# Fitting a helical minibinder to a ComF family protein

How does a binder cover an oily patch when polar and charged groups lie all around it? Burying nonpolar side chains is favorable, but a polar group that loses its water needs a new partner. This site, on a ComF family protein from Bacillaceae, poses that problem across a mostly helical surface and an adjoining loop.

Target sequence: MKNRSIYQYNEGMKMILNQFKFRGDYELYKAFEAEMRKVFIRDFTKIDLISFIPLSDERLYERGFNQAEVLAQLITSNAVPLLVKKEESKQSKKNRQERISTENPFILLPHIHLQDNHILLIDDIYTTGTTIRHAAQLLLQEGAKQVSSLTLIRS

Starting minibinder, 85 residues: PSARYLRLREKAKEGFYAALIKYVQEHDPSDEFMEFALAELLIFRAETAEKVKNMSEEEGLALIEEKVAEFENYLDELAEELAKQ

Predicted starting complex, target first:
């Protein structure tokens, strides 16, 4: 699995991203387009599908857009949704703060056909890689040949 | 507003943020720097958007390049000013 990130995390990058999130102006993500495309072309070959890490419905409602989806759209006009994220209960949120969870938070969308595809997953932040690994496990089980990731920031 | 104006306005916005992102990645500046830089970026955007309203696409793109370079100089000057404190 190949994983690449565009930028290193620092507080200035956090402040820029927060400005984009709070203004609700996802057109501001176009500022990342040139570098996203440069890294995509340089480091990834023979990608069959570009998809993105989903937000839960709760997070999507709060934020109004999915940054991972917007970032994917900078590289392709045909980013394909493949996953949804499970909703969390109040108890599960509390338990996550106090323990490490290995439960996969994603579910495959119905009627997808991934046989022998090389899939690129887009997300905004890469930390431990747990999010990417969980998504990739489901896609590989469904027949994907390979899963790679491109994220905006590595923390 | 015309399609040309909207394209120019978006190009200016992209240019200013690309300049700031590059600076932030290279220098890891303080929170104080970022507060001034983000505020000034909005001023540069508003002034540039106003100036390109009546320009051709070629003239507007040239102005944007000039204004982005001015903003980059501002970032260097801001860093020097804050370092004296």
């Amino acid at each position: 699995m190949k994983n690449r990130s565009i930028y290193q995390y620092n507080e200035g990058m956090k402040m820029i991203l927060n400005q984009f999130k709070f203004r609700g102006d996802y057109e501001l993500y176009k500022a990342f387009e040139a570098e996203m495309r440069k890294v995509f072309i340089r480091d990834f070959t023979k990608i069959d599908l570009i998809s993105f890490i989903p937000l839960s419905d709760e997070r999507l409602y709060e934020r109004g857009f999915n940054q991972a989806e917007v970032l994917a759209q900078l590289i392709t006009s045909n980013a394909v949704p493949l996953l949804v994220k499970k909703e969390e209960s109040k108890q599960s949120k509390k338990n996550r703060q106090e323990r490490i969870s290995t439960e996969n938070p994603f579910i495959l969308l119905p009627h997808i056909h991934l046989q022998d595809n090389h899939i690129l997953l887009i997300d905004d932040i890469y930390t431990t890689g747990t999010t990417i690994r969980h998504a990739a496990q489901l896609l590989l089980q469904e027949g994907a040949k390979q899963v790679s990731s491109l994220t905006l920031i590595r923390s | 507003p015309s399609a040309r104006y909207l394209r120019l306005r978006e190009k200016a916005k992209e240019g200013f943020y690309a300049a700031l992102i590059k600076y932030v990645q290279e220098h890891d500046p303080s929170d104080e720097f970022m507060e001034f830089a983000l505020a000034e970026l909005l001023i540069f955007r508003a002034e540039t958007a106003e100036k390109v309203k009546n320009m051709s696409e070629e003239e507007g793109l040239a102005l944007i390049e000039e204004k982005v370079a001015e903003f980059e100089n501002y970032l260097d000057e801001l860093a020097e000013e804050l370092a004296k404190q």

The binder meets the site mainly with its first helix, supported by its second. All structures and binding outcomes here are computed predictions, with nothing measured at the bench.

## L to F at position 38

Is L to F at position 38 expected to increase affinity? No, no change is expected.

On the binder's second helix, leucine touches target M15, while phenylalanine also reaches target I16 and Q19. The wider contact brings no evident benefit, so leucine stays.

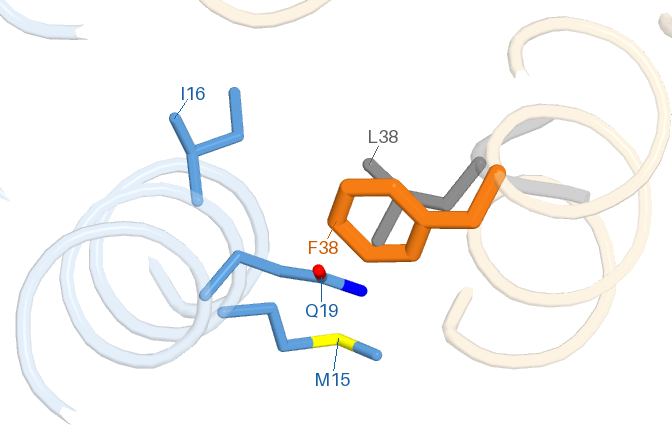
L to F at position 38, with the old side chain gray, the new one orange, and target M15, I16 and Q19 blue. Only one of the repeated predictions is pictured each time, with dashes for its possible hydrogen bonds; the description keeps to bonds found in a majority of the models.

## K to M at position 13

Is K to M at position 13 a good or bad idea for binding? A good one: predicted affinity rises sharply.

This first-helix position trades a salt bridge with target D25 for packing against target E27. Exposed salt bridges often earn little in water, and a flexible nonpolar chain may fit better here. Methionine is carried forward.

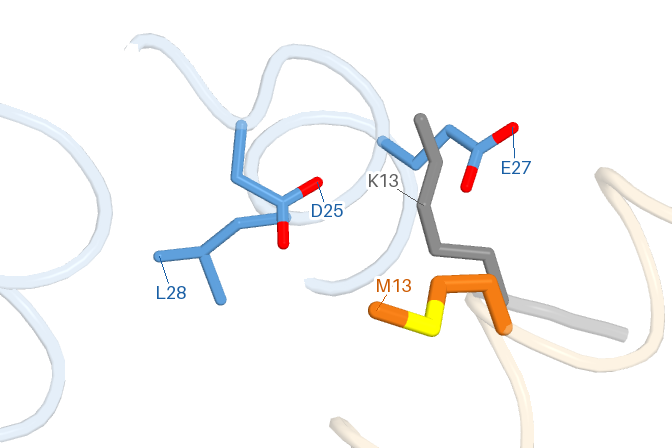
K to M at position 13, beside target D25, E27 and L28.

## Q to I at position 25

What does Q to I at position 25 do to affinity? Predicted affinity decreases.

Glutamine, late in the first helix, rests against target Y7 and M13 and hydrogen-bonds to the backbone of target Q8. Isoleucine keeps only the Y7 contact, which binder I21 now loses. The missing hydrogen bond probably matters, and glutamine stays.

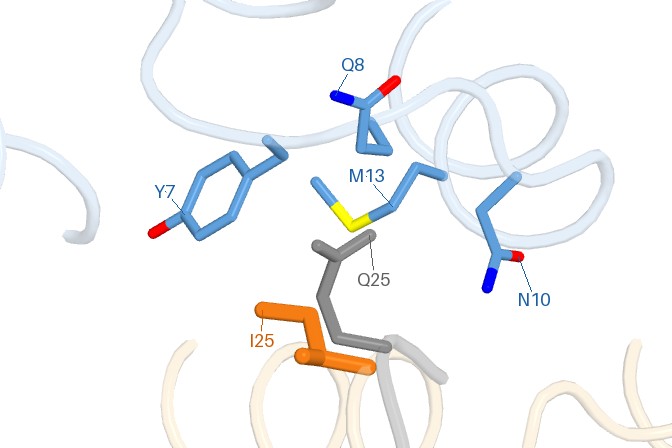
Q to I at position 25, near target Y7, Q8 and M13.

## I to L at position 21

Does the variant with I to L at position 21 bind more tightly than the best design so far? No, modelled binding is far weaker.

Both side chains nestle among target Y7, M13, I16 and F32, the site's hydrophobic center. They branch differently, but their shared contacts leave the drop unexplained. Isoleucine stays.

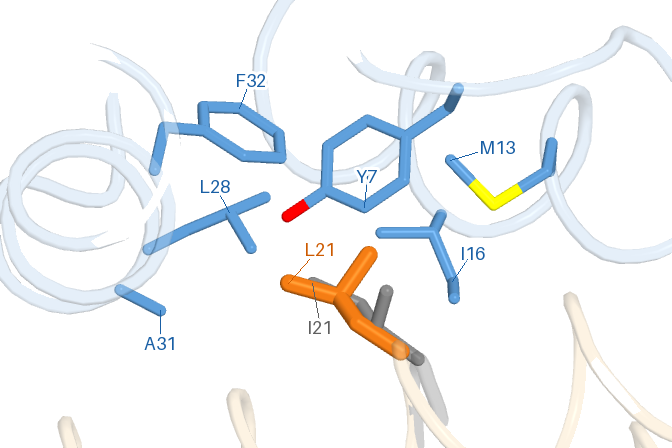
I to L at position 21, among target Y7, M13, I16 and F32.

## V to F at position 24

Would the variant with V to F at position 24 outcompete the best design so far? No, it is predicted to lose badly.

Valine lies against target G12 and M13, with a backbone hydrogen bond to target N10. The phenylalanine variant cannot be placed reliably on the target. Glycine lets a helix approach closely, plausibly leaving no room for a ring. Valine stays.

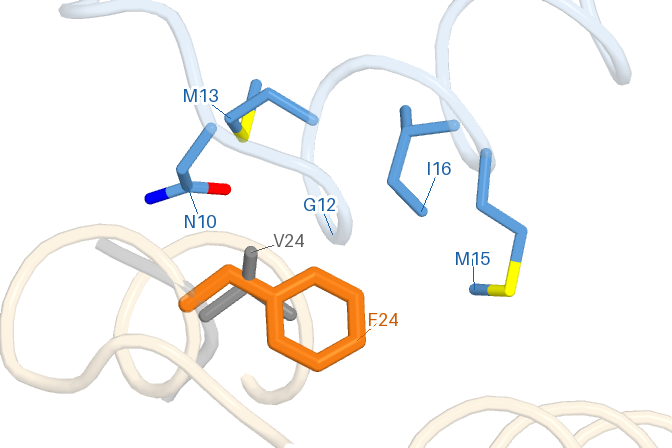
V to F at position 24, facing target N10, G12 and M13.

## D to N at position 28

Is D to N at position 28 tolerated without loss of affinity? Yes, with predicted affinity unchanged.

This binder loop residue leans on target N10 either way, suggesting that its charge matters little. Aspartate is retained.

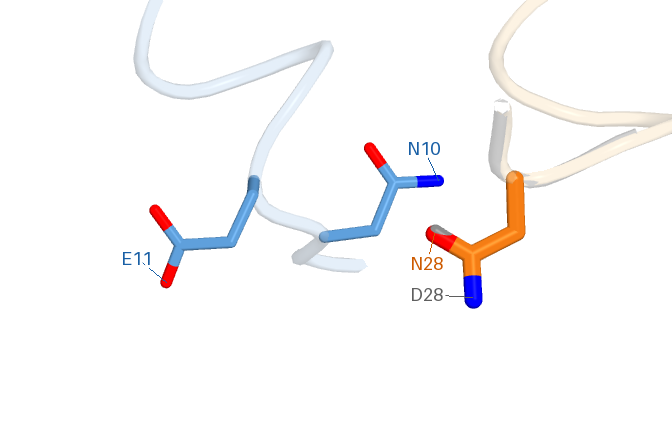
D to N at position 28, beside target N10 and E11.

## L to E at position 42

Should we expect L to E at position 42 to increase affinity? Yes, an increase is expected.

Leucine, on the second helix, has no lasting target contact, whereas glutamate forms a salt bridge with target R23. Other contacts shift too: binder Y17 gains a hydrogen bond to target Q19, and binder M13 moves from target E27 to L28. A polar residue may simply suit this edge better. Glutamate is carried forward.

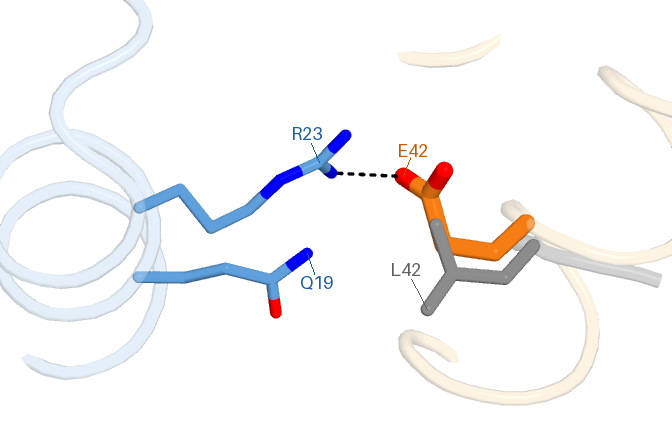
L to E at position 42, near target Q19 and R23.

## L to H at position 38

What about L to H at position 38, good idea or bad? Bad: computed binding drops steeply.

Leucine only grazes target M15, I16 and Q19. Histidine settles against Q19, and binder Y17 loses its hydrogen bond to that residue. Since phenylalanine is tolerated in an earlier background, polarity seems a likelier cause than size. Leucine stays.

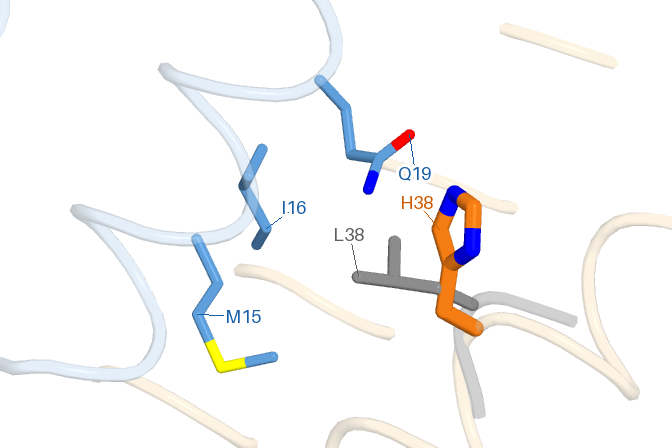
L to H at position 38, facing target M15, I16 and Q19.

## Q to M at position 25

How does Q to M at position 25 affect affinity? It is predicted to decrease.

Methionine preserves packing against target Y7 and M13 but cannot hydrogen-bond to the target's Q8 backbone, and binder D28 loses touch with target N10. Both replacements at position 25 sacrifice that hydrogen bond, strengthening the case for it. Glutamine stays.

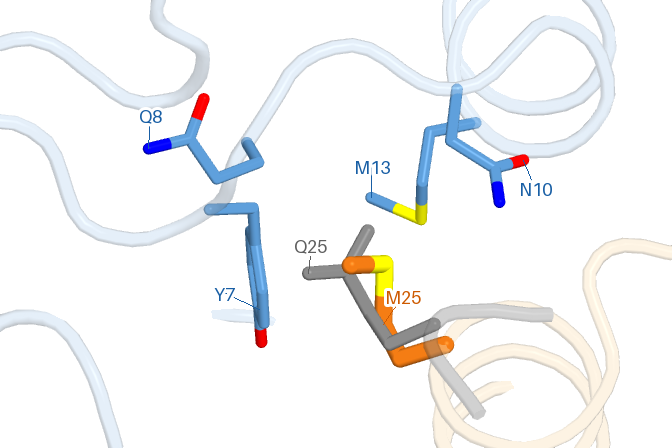
Q to M at position 25, beside target Y7, Q8 and M13.

## Y to F at position 17

Does Y to F at position 17 give tighter binding than the best design so far? No, predicted binding is weaker.

Both rings reach from the first helix to target I16, F20 and A31. Phenylalanine lacks the hydroxyl and loses the hydrogen bond to target Q19, the likely cost. A new salt bridge between binder R9 and target E27 does not compensate, so tyrosine stays.

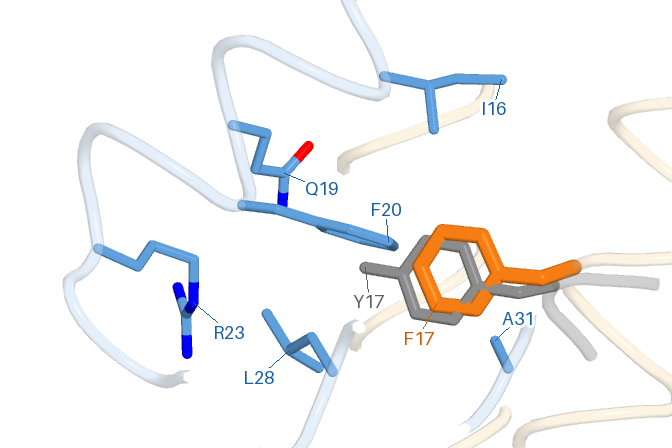
Y to F at position 17, among target I16, Q19, F20 and A31.

## D to N at position 28, with binder E42

With binder E42 now present, would D to N at position 28 outcompete the best design so far? Plausibly not; they are predicted to be evenly matched.

Again, acid and amide both contact target N10. Aspartate remains.

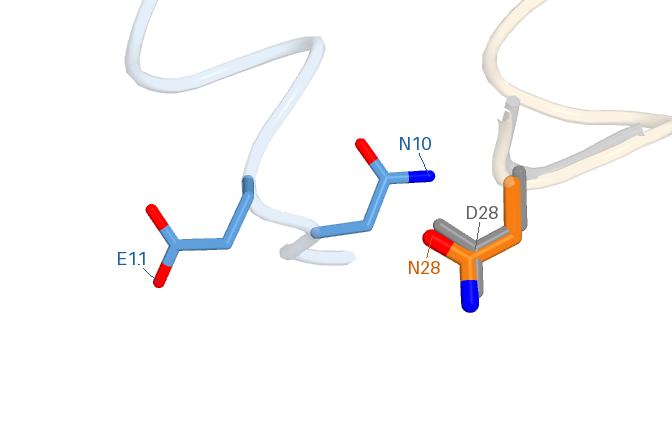
D to N at position 28, near target N10 and E11.

## D to V at position 31

Can the binder take D to V at position 31 without losing affinity? Yes, computed affinity holds steady.

Early in the second helix, either residue touches target M15. Valine might seem the better partner for methionine, and the contacts do not explain the tie. Aspartate stays.

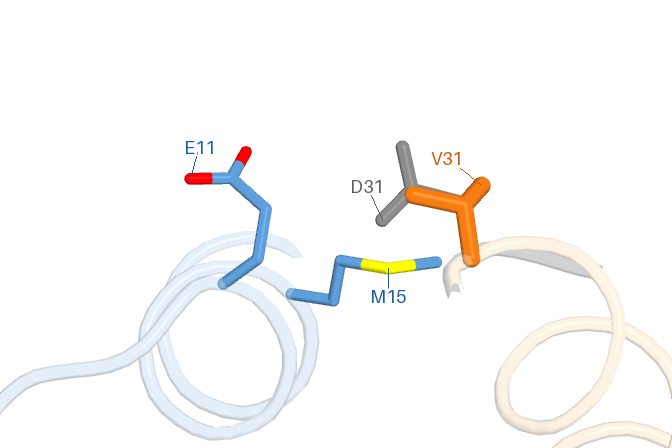
D to V at position 31, beside target E11 and M15.

## E to V at position 14

Is E to V at position 14 expected to raise affinity? Yes, a rise is expected.

Glutamate only brushes target K30 and A31, while valine sits against both. Its compact nonpolar side chain probably suits alanine's methyl group and lysine's hydrocarbon stem. Valine is carried forward in the first helix.

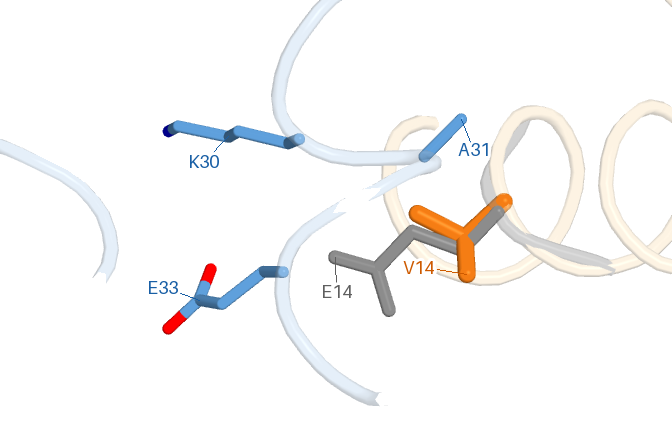
E to V at position 14, facing target K30, A31 and E33.

## E to N at position 10

Good idea or bad for binding: E to N at position 10? Bad, as predicted binding drops.

This first-helix glutamate lies near the like charge of target E27, but also packs against target K30 and forms a salt bridge with it. Asparagine merely skims E27. The lost attraction apparently outweighs any relief from repulsion, so glutamate stays.

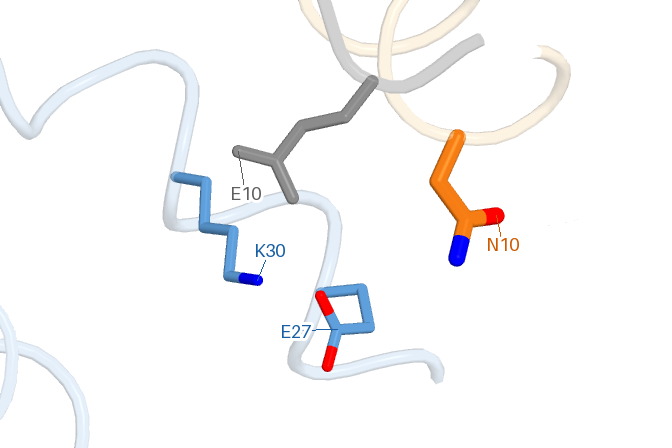
E to N at position 10, near target E27 and K30.

## E to N at position 42

What effect does E to N at position 42 have on affinity? No discernible effect is predicted.

Asparagine gives up the salt bridge to target R23 and makes only glancing contact with target Q19. Glutamate's earlier advantage may therefore owe more to replacing leucine with something polar than to pairing charges. Glutamate is retained.

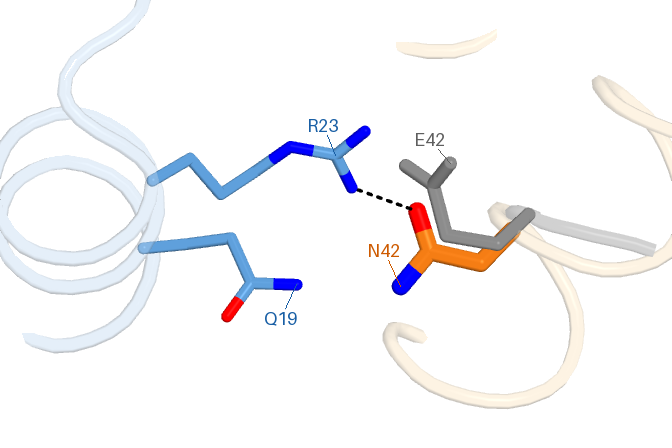
E to N at position 42, beside target Q19 and R23.

## M to Q at position 13

Does the variant with M to Q at position 13 bind more tightly than the best design so far? No, modelled binding is weaker.

Both residues contact target L28, but glutamine offers that oily partner a polar amide. Methionine's lead over both lysine and glutamine suggests that nonpolar character counts here. It stays.

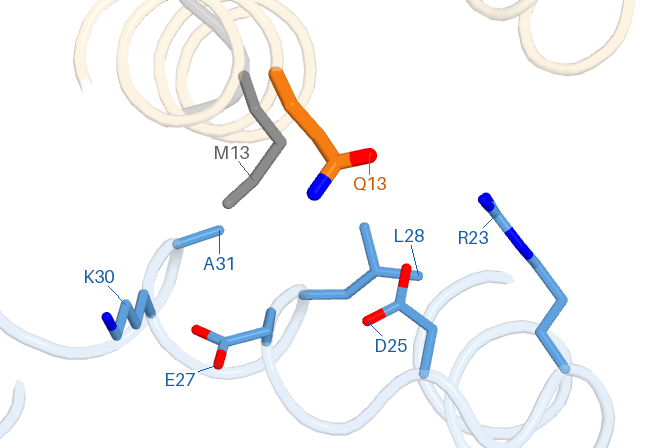
M to Q at position 13, near target D25, E27 and L28.

## I to L at position 21, with binder V14 and E42

With binder V14 and E42 in place, would I to L at position 21 outcompete the best design so far? Plausibly not; the prediction has them about level.

Leucine keeps the contacts with target Y7, M13 and F32 and adds target I16. These contacts do not explain why its earlier large penalty disappears, so one comparison may not transfer between backgrounds. Isoleucine stays.

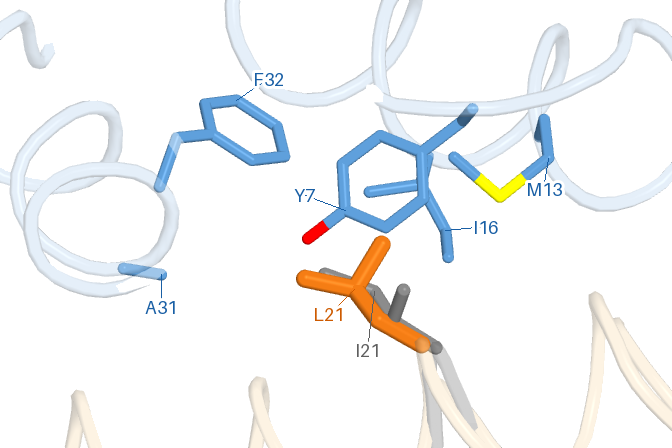
I to L at position 21, facing target Y7, M13, I16 and F32.

## What this target wants from a binder

The best design overall combines K to M at position 13, E to V at position 14 and L to E at position 42. It is predicted to bind far better than the start, with a confidently modelled interface.

Final sequence: PSARYLRLREKAMVGFYAALIKYVQEHDPSDEFMEFALAELEIFRAETAEKVKNMSEEEGLALIEEKVAEFENYLDELAEELAKQ

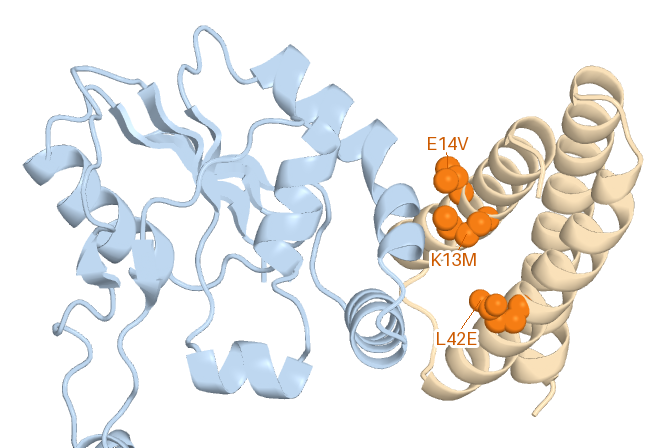
The final complex, with the target pale blue, the binder pale orange, and the edited side chains at positions 13, 14 and 42 as orange spheres.

The predictions favor a first helix with a largely nonpolar face: methionine at 13 against target L28, valine at 14 against target K30 and A31, and a small residue at 24 opposite target G12. Isoleucine is the safer choice at 21. Binder L20 and M34 also cover target I16, though neither is varied.

They also favor particular polar partners: binder Y17 for target Q19, binder Q25 for the target's Q8 backbone, and binder E10 for target K30. Position 42 does well with glutamate or asparagine, while positions 28 and 31 tolerate the alternatives tried.

The predictions argue against a bulky ring at 24, histidine at 38, lysine or glutamine at 13, and giving up the hydrogen bonds at 17 and 25 for packing alone.